The starting design was an antibody Fv modelled against an antibiotic biosynthesis monooxygenase from Actinomycetes. It sat across two helical stretches of the target and their adjoining loops.

Target sequence: MSVIMIAEVAGADATFIDAMRAAGVAEALATRPGFVSHISGAADSGYRVVEVWESREAHQDWVDKVVLPNMPPGAPAPTTEYIDLLMAVPEG

Starting design: VH: QVQLQQSGAELARPGASVKLSCKASGYTFTKHQIQWLKQRPGQGLEWIGAIVPSTDITKFTQKFKDKATLTADKSSTTAYMQLSSLASEDSAVYYCARRDLETNDLQYWGQGTTLTVSS VL: QAVVTQESALTTSPGETVTLTCRSSTGESISSYHVNWVQEKPDHLFTGLIGGTSNRAPGVPARFSGSLIGDKAALIITGAQTEDEAIYFCALFYGAIFVFGGGTKLTVL

Co-folded model of the target and the binder:
């Protein structure tokens, strides 16, 4: 079952995505096994991410192997939630 | 085997520009970043900047953002650094190195390109 | 901004364990960075040994390890060999940039 992943990096702003793009993380995401889609933006409370993945395990492996190695060590863990995907438009 | 092959020594006059190359082989060029570094005689390494070859996104230190331009050619698997408005302090050996996205290591380096700016 | 400080020189003997250190002088904890270690041998022969503070690059001898010790990053050479005589640079990684230290000249006698 595909999942919607919702996360927030507290206190982060648009410079967060600039750093991830400059590190090559955004480009690596596009070809990551199990990745479907990504949208994200800066909110007053932090940087908010919504992604669709084929499984939560695929997203967790992505975080462990690529995201965390390219973030500052000891940064506050993003809050992360998984929701079963019931509908996407456009589909696929 | 991973290899980074840099272009040969350059001699330039003050005010000119030079374009240095770094030919990558032995891996998928678009899967890793290329880093550029400067070493003057008797001094340590200075990081100049990096390029993501798949998107041409670049990052520089503040010192080099107006001095260096980085590009990559995916078809020839070659990264380039152009240095502009050359001055004597630009005389150095310049290196390219590959950063592994997952391990963050800089295991593979080019052999260096010596640039001499003579007045 | 960040200033990276390393020992300028260290001397060891074959078979001994030697520890090279790396710290930031700007007041931020070294644990806030991923740390790289790079070896320079004569004639500008560079190779990266450690990335992400402790990740040994493929094929790097097991005698090289990276860790944090107190407020410093460390490159530990367990059982130094004569071919380990080199200059060792640390580099701090954050925000997609590196900041390099001045390097430590290791002599093995």
């Amino acid at each position: 079952m595909s999942v919607i992943m919702i996360a927030e990096v507290a206190g982060a702003d648009a410079t967060f995505i600039d750093a991830m793009r400059a590190a090559g993380v955004a480009e690596a995401l596009a070809t990551r096994p199990g990745f479907v889609s990504h949208i994200s933006g800066a909110a007053d409370s932090g940087y908010r991410v919504v992604e669709v993945w084929e499984s939560r395990e695929a997203h967790q492996d992505w975080v462990d192997k690529v995201v965390l190695p390219n973030m500052p060590p000891g940064a506050p863990a993003p809050t992360t939630e998984y929701i079963d995907l019931l509908m996407a438009v456009p589909e696929g | 085997q991973v290899q980074l092959q840099q272009s040969g020594a350059e001699l330039a006059r003050p005010g000119a520009s030079v374009k240095l190359s770094c030919k990558a082989s032995g891996y998928t060029f678009t899967k890793h970043q290329i880093q550029w570094l400067k070493q003057r005689p008797g001094q340590g390494l200075e990081w100049i900047g990096a390029i993501v070859p798949s998107t041409d996104i670049t990052k520089f230190t503040q010192k080099f953002k107006d001095k260096a331009t980085l590009t990559a050619d995916k078809s020839s698997t070659t990264a380039y650094m152009q240095l502009s408005s050359l001055a004597s302090e630009d005389s150095a050996v310049y290196y390219c190195a590959r950063r592994d996205l997952e391990t963050n290591d800089l295991q593979y380096w080019g052999q260096g390109t010596t640039l001499t700016v003579s007045s | 901004q960040a200033v990276v400080t390393q020992e300028s020189a260290l001397t060891t003997s074959p078979g001994e364990t030697v520890t090279l250190t790396c710290r930031s002088s700007t007041g931020e904890s070294i644990s806030s960075y991923h740390v790289n270690w790079v070896q320079e041998k004569p004639d500008h022969l560079f190779t990266g040994l450690i990335g992400g503070t402790s990740n040994r690059a493929p094929g790097v001898p097991a005698r090289f390890s990276g860790s944090l010790i107190g407020d410093k990053a460390a490159l530990i050479i367990t059982g130094a060999q004569t071919e380990d005589e080199a200059i060792y640079f640390c580099a701090l990684f954050y925000g997609a940039i590196f900041v390099f230290g001045g390097g430590t000249k290791l002599t093995v006698l």

All structures and binding effects described here come from computation rather than measurement. Numbering runs sequentially along each chain, not by an antibody scheme. Antibody residues are labelled heavy or light, and all others belong to the target.

Heavy Arg99 hydrogen-bonded to Asn70 and the backbone of Ala23, while heavy Glu102 formed a salt bridge with Arg32. The heavy CDR2 loop lay over Arg21, Ala22 and Gly24. Light His34 hydrogen-bonded to the backbone around Pro69, and light Ala96 rested on Ala22 and Ala23. Each round changed the best design so far, the parent sequence, and was compared with it.

Round 1 made heavy V52I/I57D, replacing a valine that lay against Gly24 and an isoleucine that lay against Arg21. The variant was predicted to bind more weakly, and its position on the target was uncertain. Aspartate might seem a natural partner for arginine, but it offers little of the nonpolar surface that isoleucine can lay along an arginine's stem.

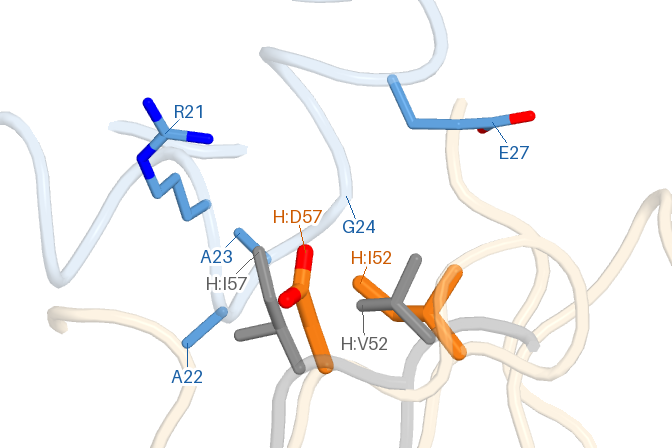
Heavy V52I/I57D near target Arg21, Ala22, Gly24 and Glu27, with old side chains gray, new ones orange and target residues blue. The close-ups each come from a single predicted structure, whose polar contacts are dashed; the text counts only contacts that most of the models share.

In round 2, light S32V/Y33K changed two residues that only grazed Pro73, the serine also brushing Pro72. Predicted binding was much weaker, with no dependable placement. Such faint contacts do not explain so large a loss.

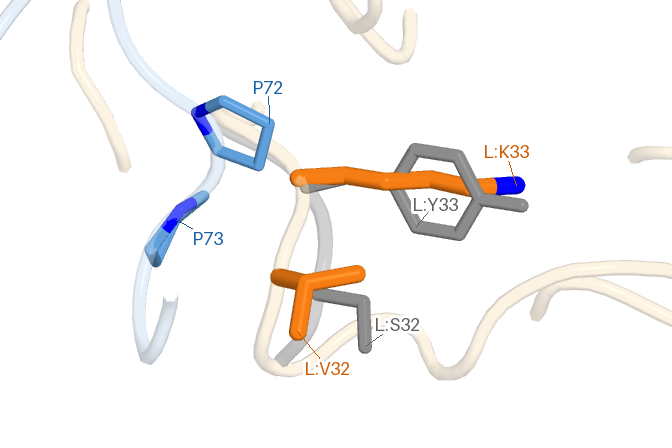
Light S32V/Y33K laid onto the parent's pose, near target Pro72 and Pro73.

Round 3 combined heavy E102D with light Y33F/G95F. The glutamate had paired with Arg32 and leaned on Lys65 and Val66, while the tyrosine and glycine skimmed Pro73 and Ala19, respectively. This design was predicted to bind far more weakly and could not be placed reliably. Aspartate keeps the charge but may fall short of Arg32, and a ring replacing glycine may crowd its loop.

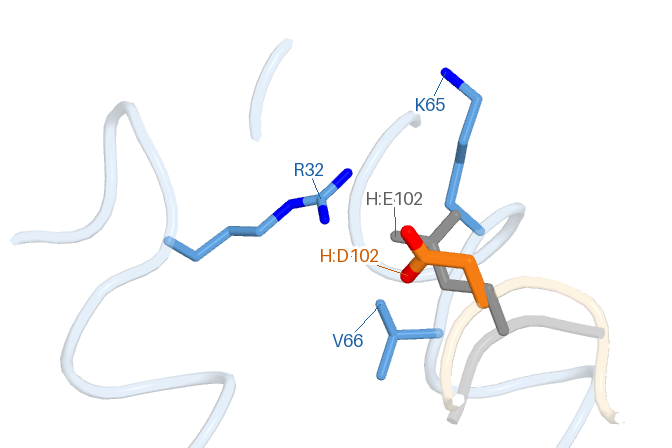
Heavy E102D beside target Arg32, Lys65 and Val66.

Heavy T55Y and light S32G followed in round 4. The threonine had just reached Glu27, and the serine Pro72 and Pro73. The prediction was for much weaker binding, without a clear pose. Tyrosine may have been too bulky, or glycine may have loosened the light loop.

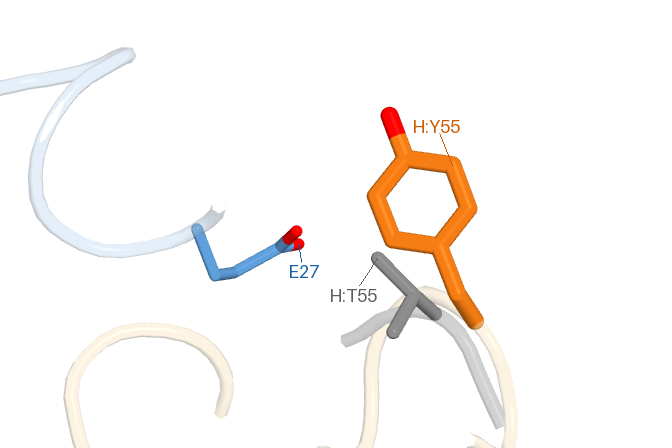
Heavy T55Y beside target Glu27.

Round 5 tried heavy K31I/T55E, at residues in marginal contact with Thr31 and Glu27, respectively. The variant was predicted to bind more tightly and became the parent sequence. Heavy Ile31 made no lasting contact, heavy Glu55 packed against Glu27 despite their like charges, and heavy Glu102 lost touch with Val66. The added packing may have helped, but these contacts do not readily explain the gain.

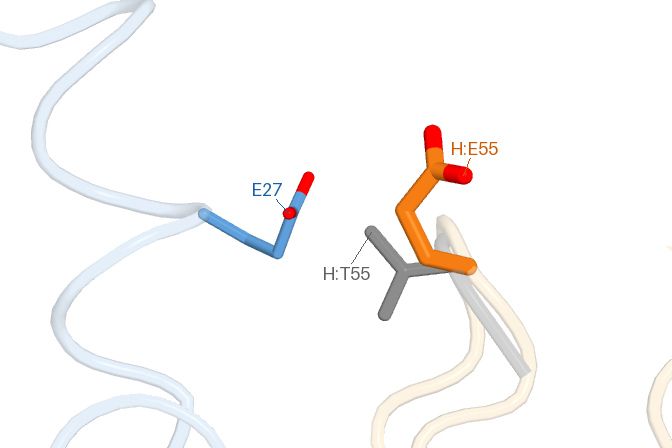
Heavy T55E beside target Glu27.

Round 6 joined heavy L101S to light H34W/F93S. The leucine had rested on Val66, with its backbone bonded to Asn70. The histidine had bonded to the backbones of Pro69 and Met71 and packed against Pro69 and Pro73, while the phenylalanine brushed Asn70. Binding was predicted to be far weaker, and no trustworthy pose emerged. Removing two nonpolar side chains while enlarging a well-connected histidine could have disrupted the fit in several ways.

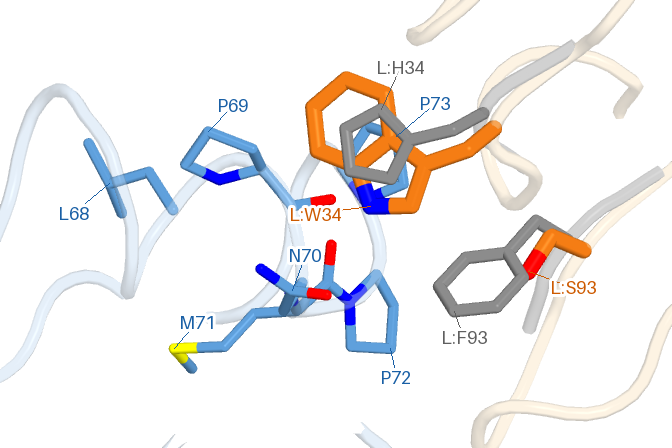
Light H34W/F93S laid onto the parent's pose, near target Leu68 to Pro73.

Round 7 introduced heavy I31A/Q33N and light H34I. The isoleucine had no steady partner, the glutamine bonded to the Ala22 backbone and touched Ala23, and the histidine held the Pro69 and Met71 backbones. The result was predicted to bind more weakly. Heavy Ala31 made no steady contact, and heavy Asn33 bonded to the Ala23 backbone. Light Ile34 packed along Asn70, Met71 and Pro72, but its side chain cannot form hydrogen bonds. That loss plausibly outweighed new heavy-chain packing on Ala22 and Gly24.

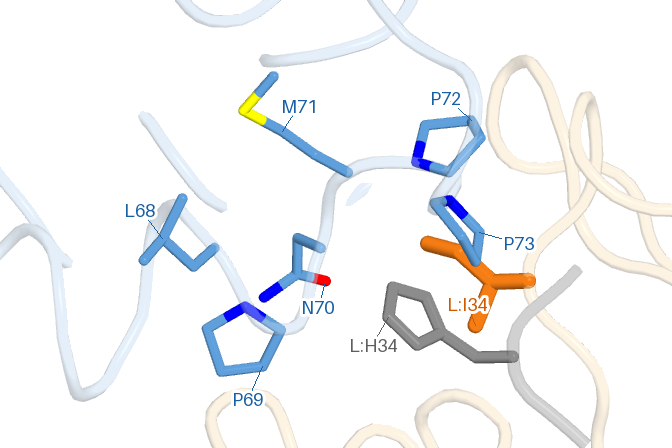
Light H34I beside target Leu68 to Pro73.

In round 8, heavy E55A/I57W replaced two residues lying against Glu27, the isoleucine also touching Arg21. Much weaker binding was predicted, and the pose was unresolved. Alanine removed the like-charge pairing but also most of the side chain, and tryptophan may have been too large beside Arg21.

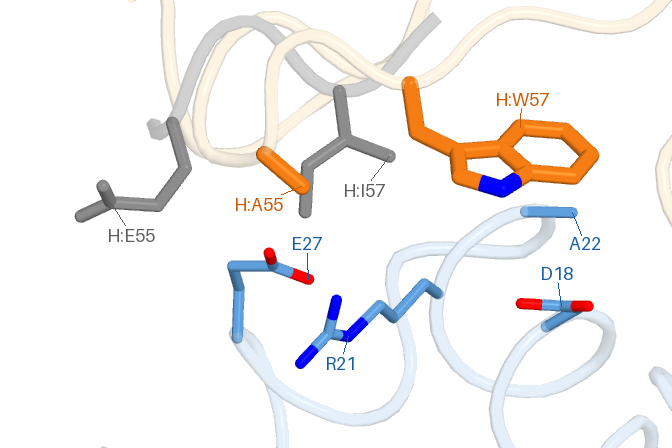
Heavy E55A/I57W near target Asp18, Arg21, Ala22 and Glu27.

Round 9 made heavy R99L/L101V. The arginine had linked the Ala23 backbone to Asn70, and the leucine had contacted Val66 and Asn70. This pair was predicted to bind far more weakly, leaving the placement in doubt. Leucine cannot supply arginine's hydrogen bonds between the two target stretches, and valine probably filled less space than the leucine it replaced.

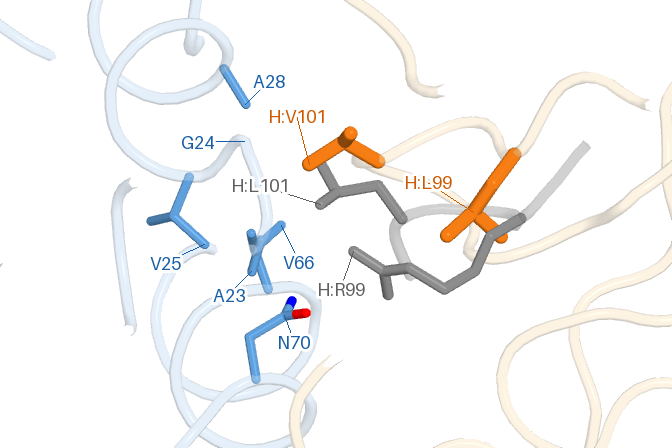
Heavy R99L/L101V near target Ala23, Gly24, Val66 and Asn70.

Round 10 returned to the residues over Glu27 and Arg21 with heavy E55H/I57R. The variant was predicted to bind more weakly. Heavy His55 still packed against Glu27, and heavy Arg57 against Arg21 and Ala22. Repulsion between the two arginines was a likely cost, although the histidine's effect was not separated.

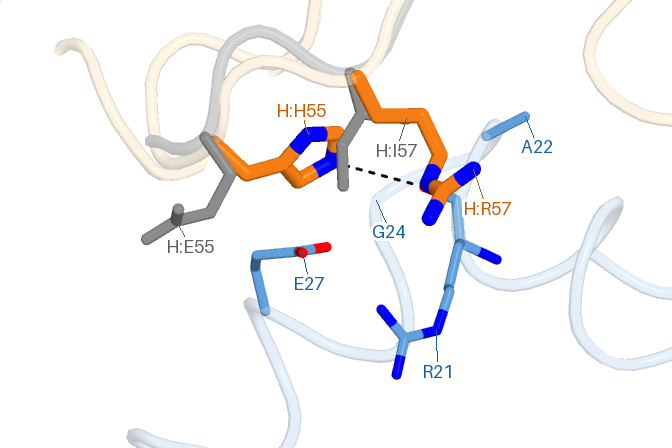
Heavy E55H/I57R near target Arg21, Ala22, Gly24 and Glu27.

Round 11 paired heavy V52L with light H34D/Y94W. The valine had covered Gly24 and Glu27, the histidine had bonded to the Pro69 and Met71 backbones, and the tyrosine had rested on Pro72. Predicted binding weakened sharply, with no reliable pose. Aspartate is ordinarily unable to donate hydrogen bonds to backbone carbonyls, and the two larger side chains may have added crowding.

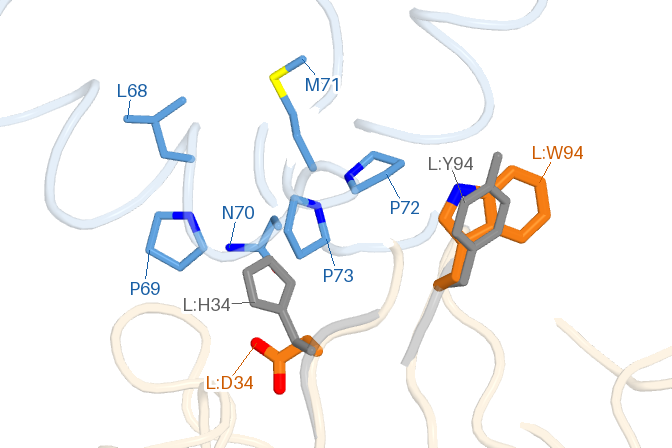
Light H34D/Y94W laid onto the parent's pose, near target Leu68 to Pro73.

Heavy S54G/L101I came in round 12. The serine had hydrogen-bonded to Glu27, and the leucine had touched Val66 and bonded through its backbone to Asn70. Tighter binding was predicted, making this the parent sequence. Heavy Gly54 only brushed Glu27, while heavy Ile101 kept the backbone bond and packed against Gly24 and Asn70. Heavy Glu55 gained a salt bridge to Arg21, heavy Thr30 met Glu27, and heavy Gln33 traded its Ala22 bond for contact with Gly24. Glycine may have let its loop settle, or isoleucine's branching may have fitted better.

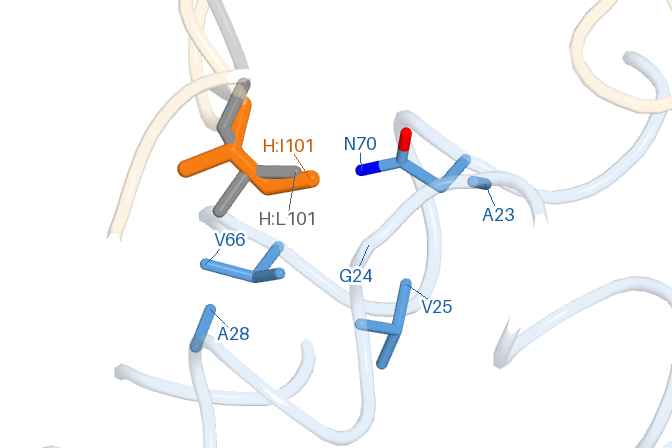
Heavy L101I near target Ala23, Gly24, Val66 and Asn70.

Round 13 combined heavy N104Q/D105A, neither site in steady contact, with light F93R, where the phenylalanine grazed Asn70. The design was predicted to bind more weakly. Heavy Gln104 touched Pro69 and bonded to Asn70, heavy Ala105 stayed out of contact, and light Arg93 skimmed Pro69 and Asn70. Elsewhere, contacts were both gained and lost, so they offer no clear explanation. Replacing an aromatic residue with a charged one may have disturbed the antibody's own packing.

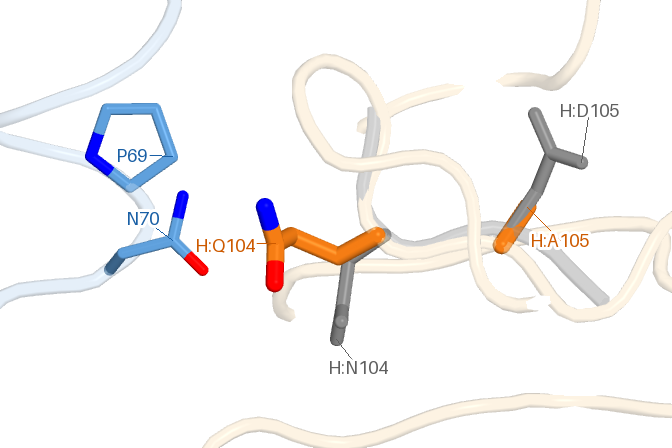
Heavy N104Q/D105A near target Pro69 and Asn70.

Round 14 tried heavy I31T/I101V with light F93L. Heavy Ile31 had brushed Ala28 and Thr31, heavy Ile101 had packed against Gly24 and Asn70, and the phenylalanine had grazed Asn70. The variant was predicted to bind much more weakly and lacked a dependable pose. All three side chains shrank, possibly leaving gaps. As in round 9, valine at heavy 101 accompanied a large loss.

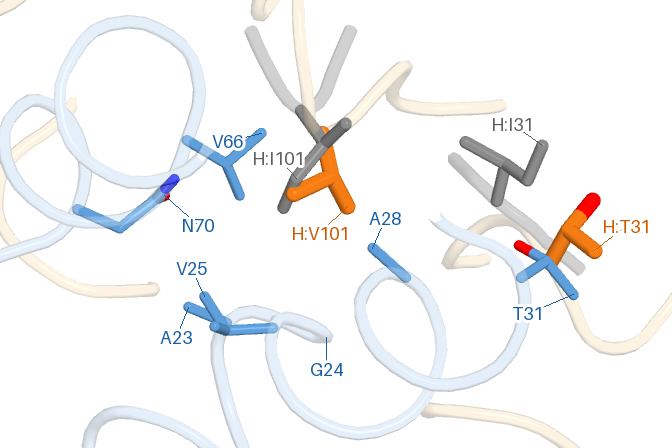
Heavy I31T/I101V near target Gly24, Ala28, Thr31 and Asn70.

Round 15 made heavy Q33N/V52Q/D105A. The glutamine had lain against Ala23 and Gly24, the valine against Gly24 and Glu27, and the aspartate had no steady partner. This combination was predicted to bind more tightly and was kept. Heavy Asn33 bonded to the Ala22 backbone, heavy Gln52 covered Ala22 and Gly24, and heavy Ala105 remained out of contact. Heavy Ile31 and Glu55 gained packing on Ala28 and Glu27, respectively, while heavy Thr30 and the backbone of heavy Glu55 let go of Glu27. The shorter amide and its longer neighbour may have fitted well together. Heavy Q33N and D105A had each appeared in a variant with weaker predicted binding, so a combination's outcome need not reflect every member.

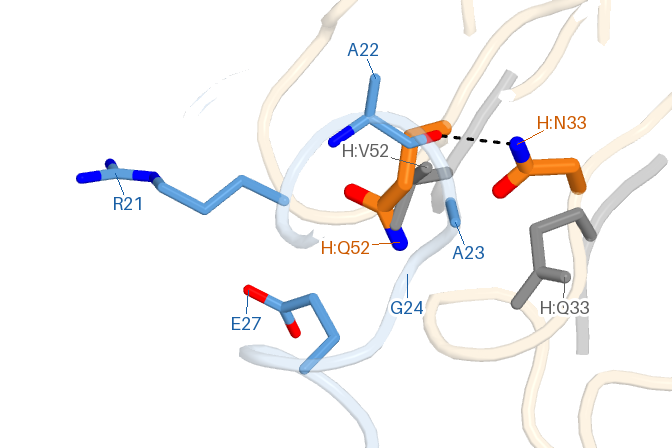
Heavy Q33N/V52Q near target Arg21, Ala22, Ala23, Gly24 and Glu27.

The round 15 design was the best overall, carrying heavy K31I/Q33N/V52Q/S54G/T55E/L101I/D105A and an unchanged light chain. It had a confidently modelled interface and was predicted to bind far more tightly than the start.

Final design: VH: QVQLQQSGAELARPGASVKLSCKASGYTFTIHNIQWLKQRPGQGLEWIGAIQPGEDITKFTQKFKDKATLTADKSSTTAYMQLSSLASEDSAVYYCARRDIETNALQYWGQGTTLTVSS VL: QAVVTQESALTTSPGETVTLTCRSSTGESISSYHVNWVQEKPDHLFTGLIGGTSNRAPGVPARFSGSLIGDKAALIITGAQTEDEAIYFCALFYGAIFVFGGGTKLTVL

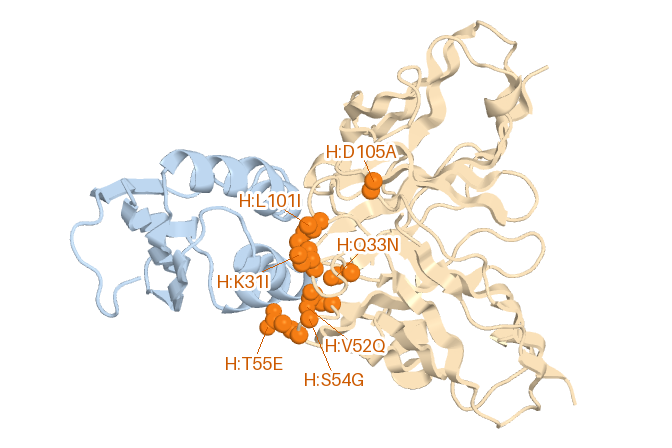
The whole final complex, with the target pale blue, the antibody pale orange and side chains that differ from the start as orange spheres.

No change was tested alone, so this target's preferences are inferences. The predictions favor hydrogen-bond donors facing its exposed backbone: asparagine at heavy 33 for Ala22, arginine at heavy 99 for Ala23 and the nearby Asn70, and histidine at light 34 for Pro69 and Met71. They favor glutamates at heavy 55 and 102 to reach Arg21 and Arg32, even with Glu27 close to the former, and glycine next door at heavy 54. For packing, they favor isoleucine at heavy 31, 57 and 101, glutamine at heavy 52, and keeping light Tyr94 on Pro72 and light Ala96 on Ala22 and Ala23. They argue against charged or bulky residues at heavy 57, larger nonpolar ones at heavy 52, shorter ones at heavy 101 and 102, and replacing heavy Arg99 or light His34. They also counsel care at light 32, 33 and 93, where contact was faint but every variant with a change was predicted to bind more weakly.